The target is a YlxR domain-containing protein, or possibly one domain of it: MKLHQQRTCIGCRTVTSKNELLRWVLTDGAPLKVVSLDLGGSAFGRGTWTHATQKCVRQAVQRKAFARTFRSAVDDSQVAQEFTAYEDRLAASQQSGKHDESGSEI

The starting binder is a nanobody, numbered sequentially along its chain: QWQLVESGGGLVQAGGSLRLSCTASGFTLSNFGVGWYRQTAGNEREWVAFITPGDRTNYADSVKGRFTISRDNAKNTVYLQMNSLKPEDTAVYYCATLGPSTGRPSSWGQGTPVTVSS

Predicted complex (target, then binder):
Amino acid sequence: MKLHQQRTCIGCRTVTSKNELLRWVLTDGAPLKVVSLDLGGSAFGRGTWTHATQKCVRQAVQRKAFARTFRSAVDDSQVAQEFTAYEDRLAASQQSGKHDESGSEI
Amino acid sequence: QWQLVESGGGLVQAGGSLRLSCTASGFTLSNFGVGWYRQTAGNEREWVAFITPGDRTNYADSVKGRFTISRDNAKNTVYLQMNSLKPEDTAVYYCATLGPSTGRPSSWGQGTPVTVSS
Repeated sequence: MKLHQQRTCIGCRTVTSKNELLRWVLTDGAPLKVVSLDLGGSAFGRGTWTHATQKCVRQAVQRKAFARTFRSAVDDSQVAQEFTAYEDRLAASQQSGKHDESGSEI
Repeated sequence: QWQLVESGGGLVQAGGSLRLSCTASGFTLSNFGVGWYRQTAGNEREWVAFITPGDRTNYADSVKGRFTISRDNAKNTVYLQMNSLKPEDTAVYYCATLGPSTGRPSSWGQGTPVTVSS
């Protein structure tokens, strides 16, 4: 792993390497735009960041940090479920018994 | 500056136990999913066990009930407790962090060899 640009985790307010963090973006929704996990790092628009931990994700929701950093009212009601689904996908991706060893810095 | 170091491997008789350690320096291991993998000569690395940042665990069928993955965040370390070892468990064992966004191994240790004799 290489250390790259730094970002602030909005859950714990700690500055750390972007490579340690999950990116969250706004996607279309009604009446509010929805906070969504951007695993590919390619979604358009402003992003915000959390550690990939339940603690930091929970704190970001509890402290309304998504609305603050996006500077708008947002729907963050699905963030906790998206993080749980993220952890489930990580576990599922490991069950193949084989892994691609090529490194990606993105 | 960033490193993962595996340790705890060695020679052990079948039915014995070993505890492997995967210690990180230069970064906080508890922020990552961590997997254990093993490799025999001429083969690809085989997944063995995985722990999420939220301490959820999963195991390959070949080791369920015998191996336990755990973490100690104060020591920046993930462990693999290997019980009831079989000759088939002989391999070089590696730990790796998973990139949070990619979900793929992005950082590997150097490996620790385990030999299980009959």

Every structure and every effect on binding described here comes from computation, not from experiment.

## Round 1: position 101

Replacing S with R at position 101, in the binder's CDR3, gives a design that ranks higher than the start and becomes the current lead. The serine only grazes target L21, L22 and L39. The arginine lies against L22 and donates hydrogen bonds to the target backbone at K18 and L21. Its advantage probably comes from pairing a long aliphatic stem with a polar tip that reaches carbonyl groups beyond the range of serine.

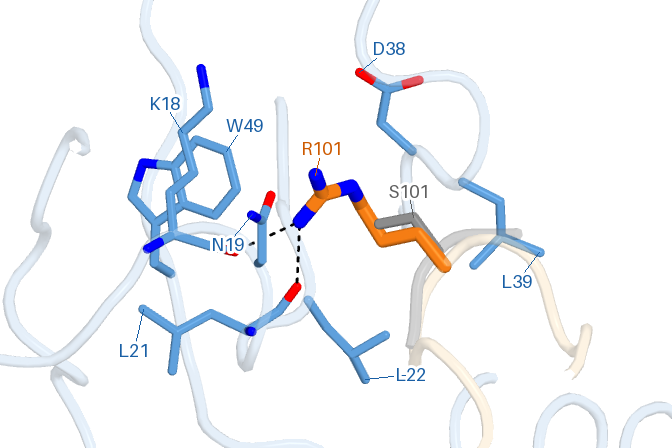
S to R at position 101, with the old side chain in gray, the new one in orange, and target residues including K18, L21 and L22 in blue. The close-ups each come from a single predicted structure, whose polar contacts are dashed; the text goes by what most predictions agree on, which may be fewer bonds.

## Round 2: position 30

S to G at position 30, in CDR1, leaves the rank essentially unchanged, and the current lead stays. Serine and glycine alike make only glancing contact with target T53, so the hydroxyl appears to contribute little. The neighboring binder residue N31 settles against T53 in the variant, without evident benefit.

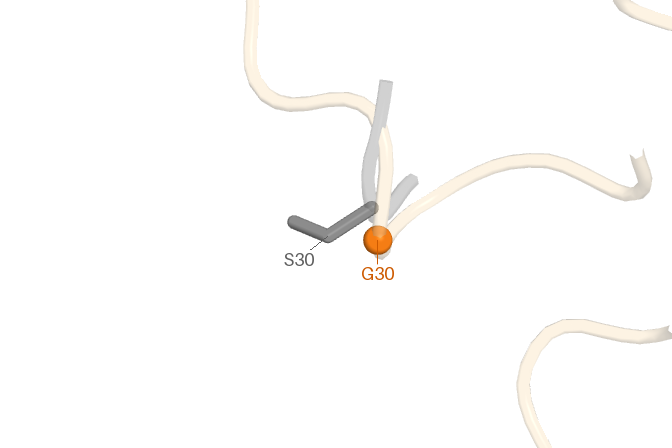
S to G at position 30, with no target residue near enough to be drawn.

## Round 3: position 101

With R to N at position 101, the design ranks lower, and arginine is retained. The variant has no reliably predicted placement on the target, so its contacts cannot be read. Asparagine can donate hydrogen bonds, but it is presumably too short to reach the backbone of target K18 and L21 while also covering L22.

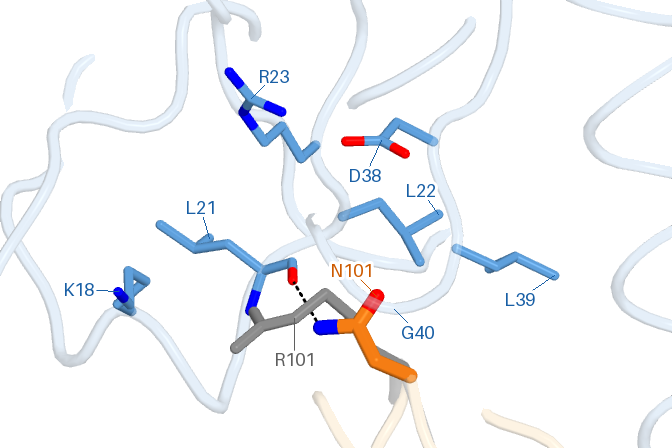
R to N at position 101, among target residues including K18, L21, L22 and L39.

## Round 4: position 50

The replacement of F by D at position 50, in CDR2, ranks far lower. In the current lead, the phenyl ring rests on target L90, A91 and Q94, where a helix gives way to a loop. With aspartate, the prediction finds no dependable binding arrangement. A short, charged side chain is probably a poor cover for this largely nonpolar patch.

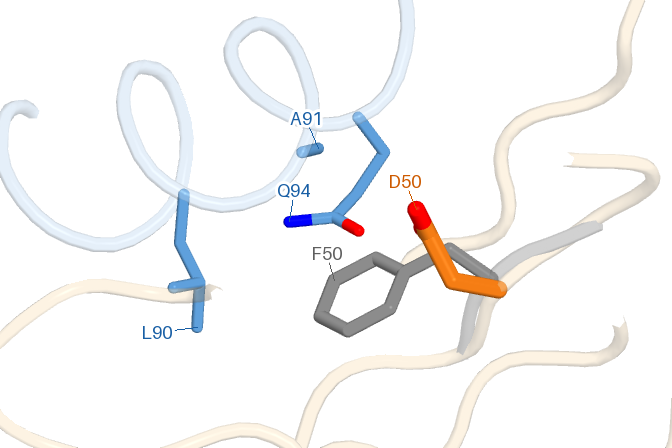
F to D at position 50, with the variant laid onto the current lead's pose beside target L90, A91 and Q94.

## Round 5: position 54

G to S at position 54, also in CDR2, ranks higher and joins R101 in the current lead. Glycine has only marginal contact with target E87, whereas serine hydrogen-bonds to that helix residue through both its backbone and its hydroxyl. A small donor seems well matched to the carboxylate, engaging it while adding little bulk.

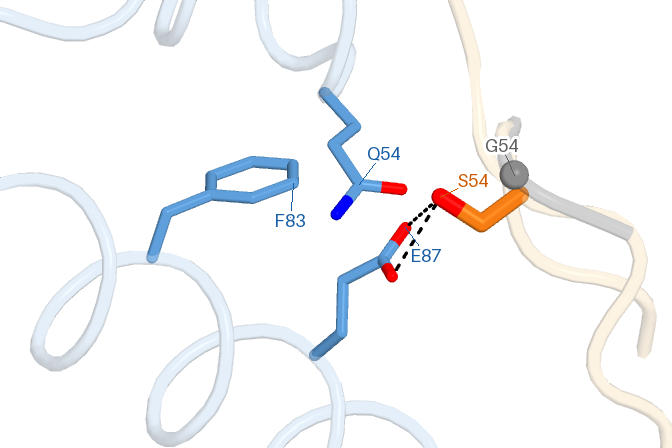
G to S at position 54, shown with target Q54, F83 and E87.

## Round 6: position 101

Changing R to F at position 101 ranks far lower. In the current lead, arginine bonds to the backbone of target K18 and L21 and lies along L22, L39 and W49. Phenylalanine sits against target G40 and G41 instead. Next door, binder P100 gains contact with target L21 and L22 but loses its backbone hydrogen bond to Y86. The ring has no donor group, and nonpolar contact alone apparently cannot stand in for the arginine's polar anchoring.

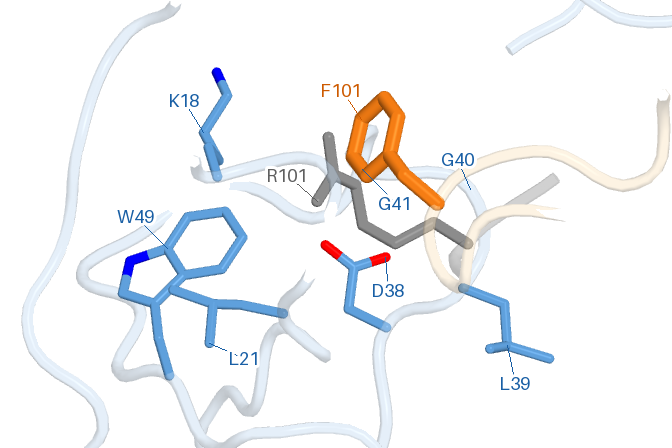
R to F at position 101, with target residues including K18, L21, G40, G41 and W49.

## Round 7: position 102

The variant carrying T to N at position 102, in CDR3, ranks lower and is set aside. Threonine merely brushes target E105, and asparagine holds no lasting contact. The larger changes fall on its neighbors: R101 loses its hydrogen bonds to the backbone of target K18 and L21, and P100 trades its bond to target Y86 for contact with L21 and L22. This suggests that the branched threonine helps hold the loop in shape.

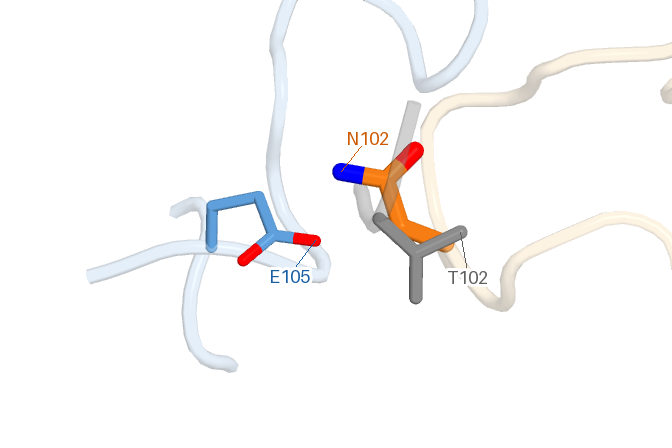
T to N at position 102, next to target E105.

## Round 8: position 50

F to S at position 50 ranks far lower than the current lead. Serine makes a hydrogen bond to target Q94 but gives up the ring's contact across L90, A91 and Q94. Other hydrogen bonds disappear too, from binder Y37 to Q94 and from binder T52 and the S54 backbone to target E87. The phenyl ring thus seems both to cover the helix and to seat the nearby part of CDR2.

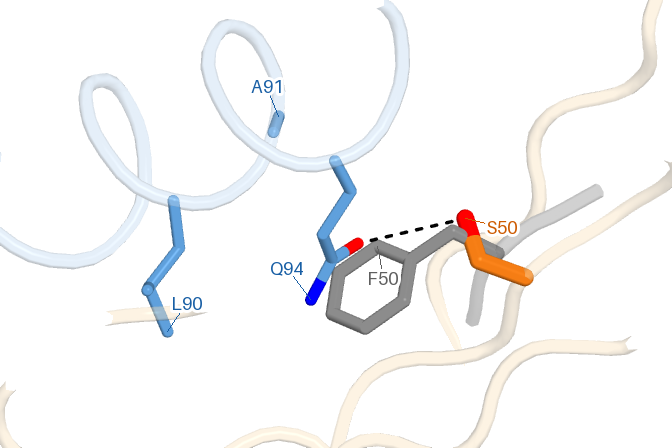
F to S at position 50, facing target L90, A91 and Q94.

## Round 9: position 101

When R goes to Y at position 101, the design ranks far lower. No trustworthy model of the complex emerges to compare with the arginine's hold on target K18, L21, L22, L39 and W49. Taken with the phenylalanine result, this implies that a rigid ring suits the site poorly, even when it carries a hydroxyl.

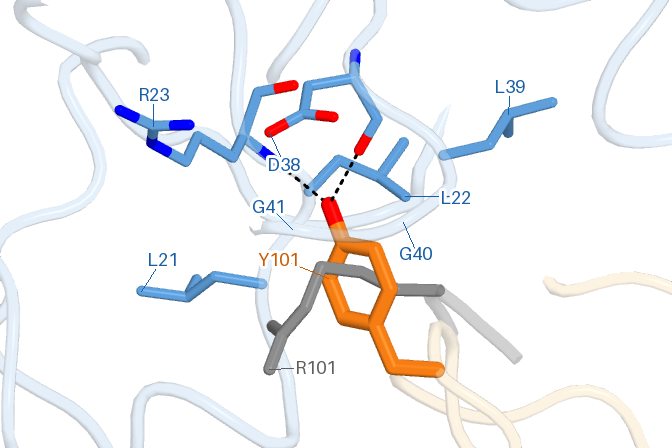
R to Y at position 101, with target residues including L21, L22, R23 and L39.

## Round 10: position 107

S to G at position 107, at the end of CDR3, ranks about level with the current lead and is not carried forward. Neither residue keeps up any contact with the target. Binder R101 loses its contact with target L39, which appears to be a dispensable part of its site.

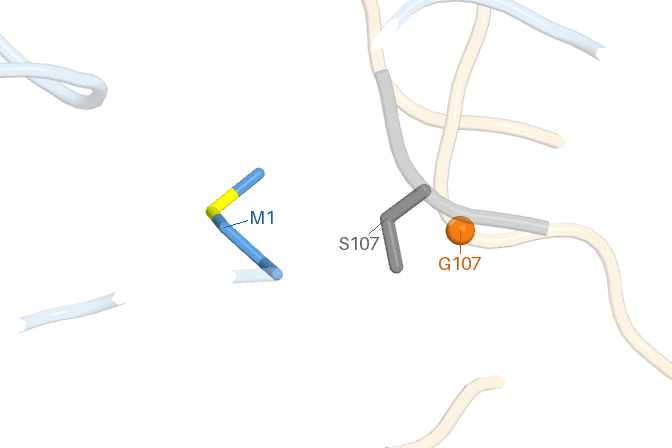
S to G at position 107, shown with target M1.

## Round 11: position 54

Exchanging S for I at position 54 yields a design that ranks far lower. Isoleucine lacks the hydroxyl that serine offers to target E87, and the variant cannot be placed on the target with confidence. Since glycine also lacks a hydroxyl and yet supports a modelled complex, the added nonpolar bulk is a likely further burden.

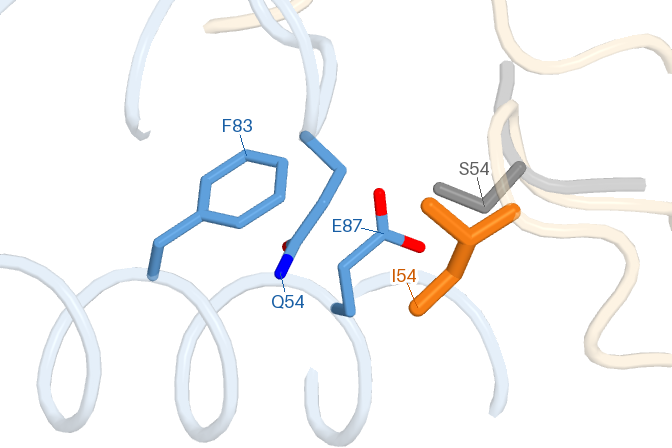
S to I at position 54, near target Q54, F83 and E87.

## Round 12: position 50

F to W at position 50 ranks lower, so phenylalanine stays. Tryptophan covers the same target residues, L90, A91 and Q94, which may explain why it costs less than aspartate or serine. Elsewhere, however, the backbone of binder S54 loses its bond to target E87, L98 parts from target L90, and R101 parts from target L22. The larger ring plausibly nudges the surrounding loops out of position.

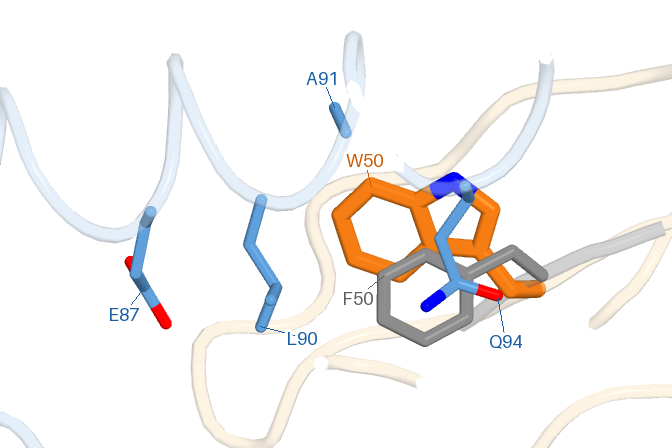
F to W at position 50, against target E87, L90, A91 and Q94.

## Round 13: position 53

With P to E at position 53, in CDR2, the design ranks far lower. Proline lightly touches target A52, T53 and E87. Glutamate presses more closely on A52 and T53, but brings its negative charge near that of E87. Repulsion may contribute, as may the loss of a compact residue that restrains the backbone of the turn.

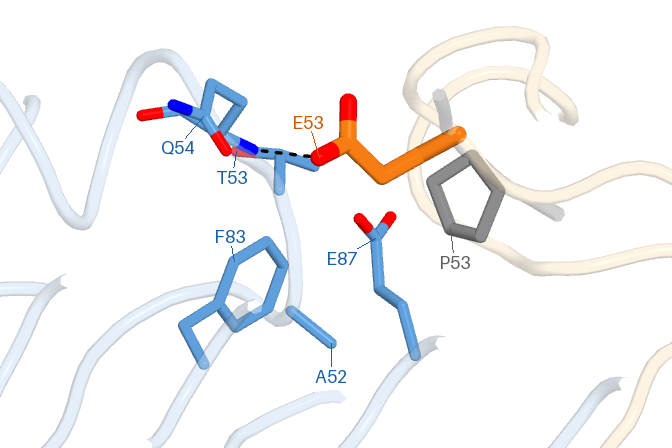
P to E at position 53, with target residues including A52, T53 and E87.

## Round 14: position 58

N to S at position 58, in CDR2, makes no appreciable difference to the rank, and the current lead keeps asparagine. The amide hydrogen-bonds to target Q95 and to the backbone of A91, while the shorter serine scarcely reaches either. Binder R101 also slips away from target L39. These bonds seem to add little net benefit, perhaps because water can satisfy the same groups.

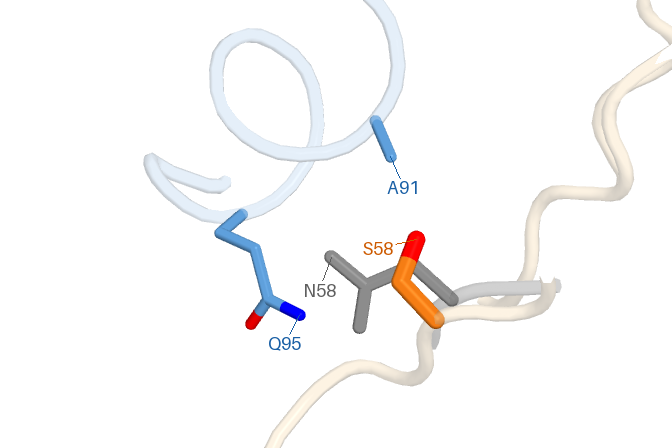
N to S at position 58, beside target A91 and Q95.

## Round 15: position 53

The replacement of P by I at position 53 ranks far lower. Proline's light contact with target A52, T53 and E87 gives way to a complex too uncertain to interpret. Isoleucine is uncharged, so repulsion cannot account for both results at this position. A need for proline's compact shape or constrained backbone would fit both.

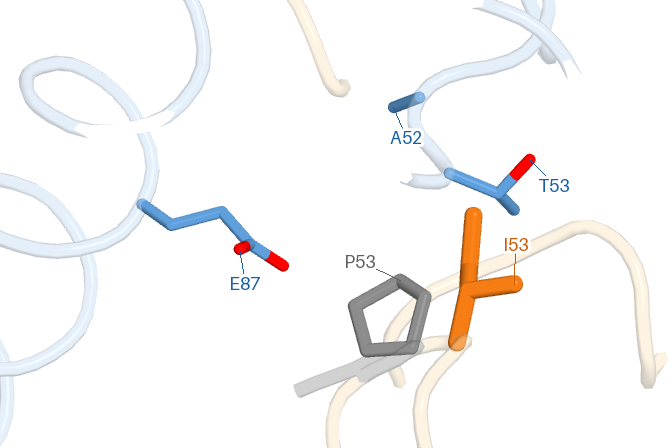
P to I at position 53, near target A52, T53 and E87.

## Round 16: position 104

R to S at position 104, in CDR3, ranks about the same, leaving the current lead in place. The arginine leans on the target's S104, whereas the new serine finds no stable partner, and the binder shifts on the target. Binder T28 and N31 pick up contacts with target E20. Binder P100 gains target L21 but loses N19 and its bond to Y86, and R101 loses its bond to the target K18 backbone. The gains and losses may roughly cancel.

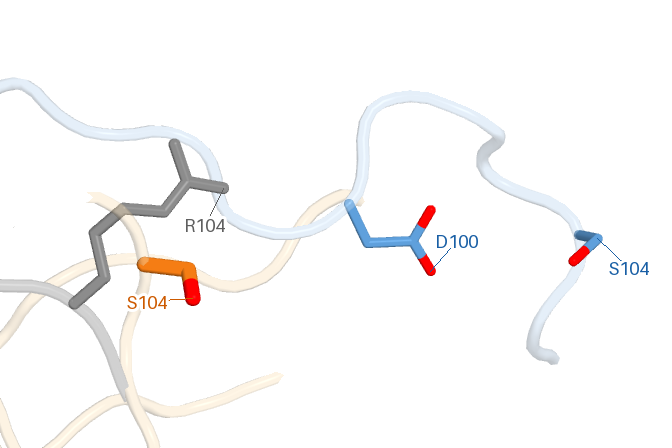
R to S at binder position 104, with the target's D100 and S104.

## Round 17: position 98

L to V at position 98, in CDR3, ranks far higher and becomes the current lead. Leucine sits firmly against target L90 and Q94, while valine only skims them. Binder N58 gains contact with target A91, and Y37 loses its hydrogen bond to Q94. These contacts do not explain so large a gain. One possibility is that the shorter side chain relieves crowding.

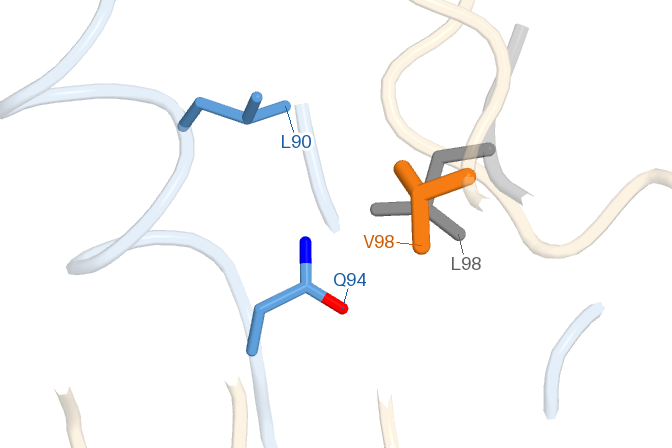
L to V at position 98, beside target L90 and Q94.

## The resulting design

The best design of the series combines S to R at position 101, G to S at position 54 and L to V at position 98. It ranks far higher than the start, and its interface is predicted with confidence.

Its sequence is: QWQLVESGGGLVQAGGSLRLSCTASGFTLSNFGVGWYRQTAGNEREWVAFITPSDRTNYADSVKGRFTISRDNAKNTVYLQMNSLKPEDTAVYYCATVGPRTGRPSSWGQGTPVTVSS

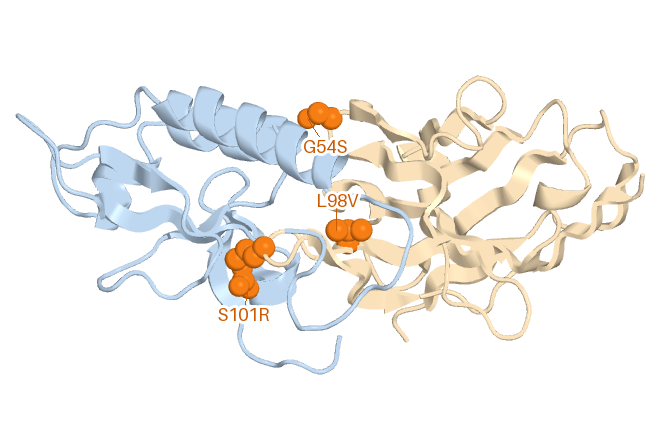
The whole final complex, with the target in pale blue, the binder in pale orange and the side chains that differ from the start as orange spheres.

## What the target asks of a binder

In CDR3, the predictions favor a long, flexible hydrogen-bond donor at position 101. Arginine there reaches the backbone of target K18 and L21 and rests on L22 and W49, and it outranks both the shorter polar residues and the aromatic ones tried. Threonine is preferred to asparagine at 102, probably because it supports P100 and R101. Valine is strongly preferred to leucine at 98, although it touches the target less.

In CDR2, the predictions favor phenylalanine at 50 over target L90, A91 and Q94, proline at 53, and a small donor, serine, at 54, which joins T52 in bonding to target E87. The modelled interface also includes a salt bridge from binder R56 to target D88, binder W47 against target Q94 and Q95, and binder W2 and F32 against target E20, though no replacement tests these.

The changes to avoid, for predicted binding, are small polar or acidic residues at 50, glutamate or isoleucine at 53, nonpolar bulk at 54 and aromatic rings at 101. A larger ring at 50 is also disfavored, though less severely. Binder positions 30, 58, 104 and 107 each accept the smaller residue tried with little change in rank.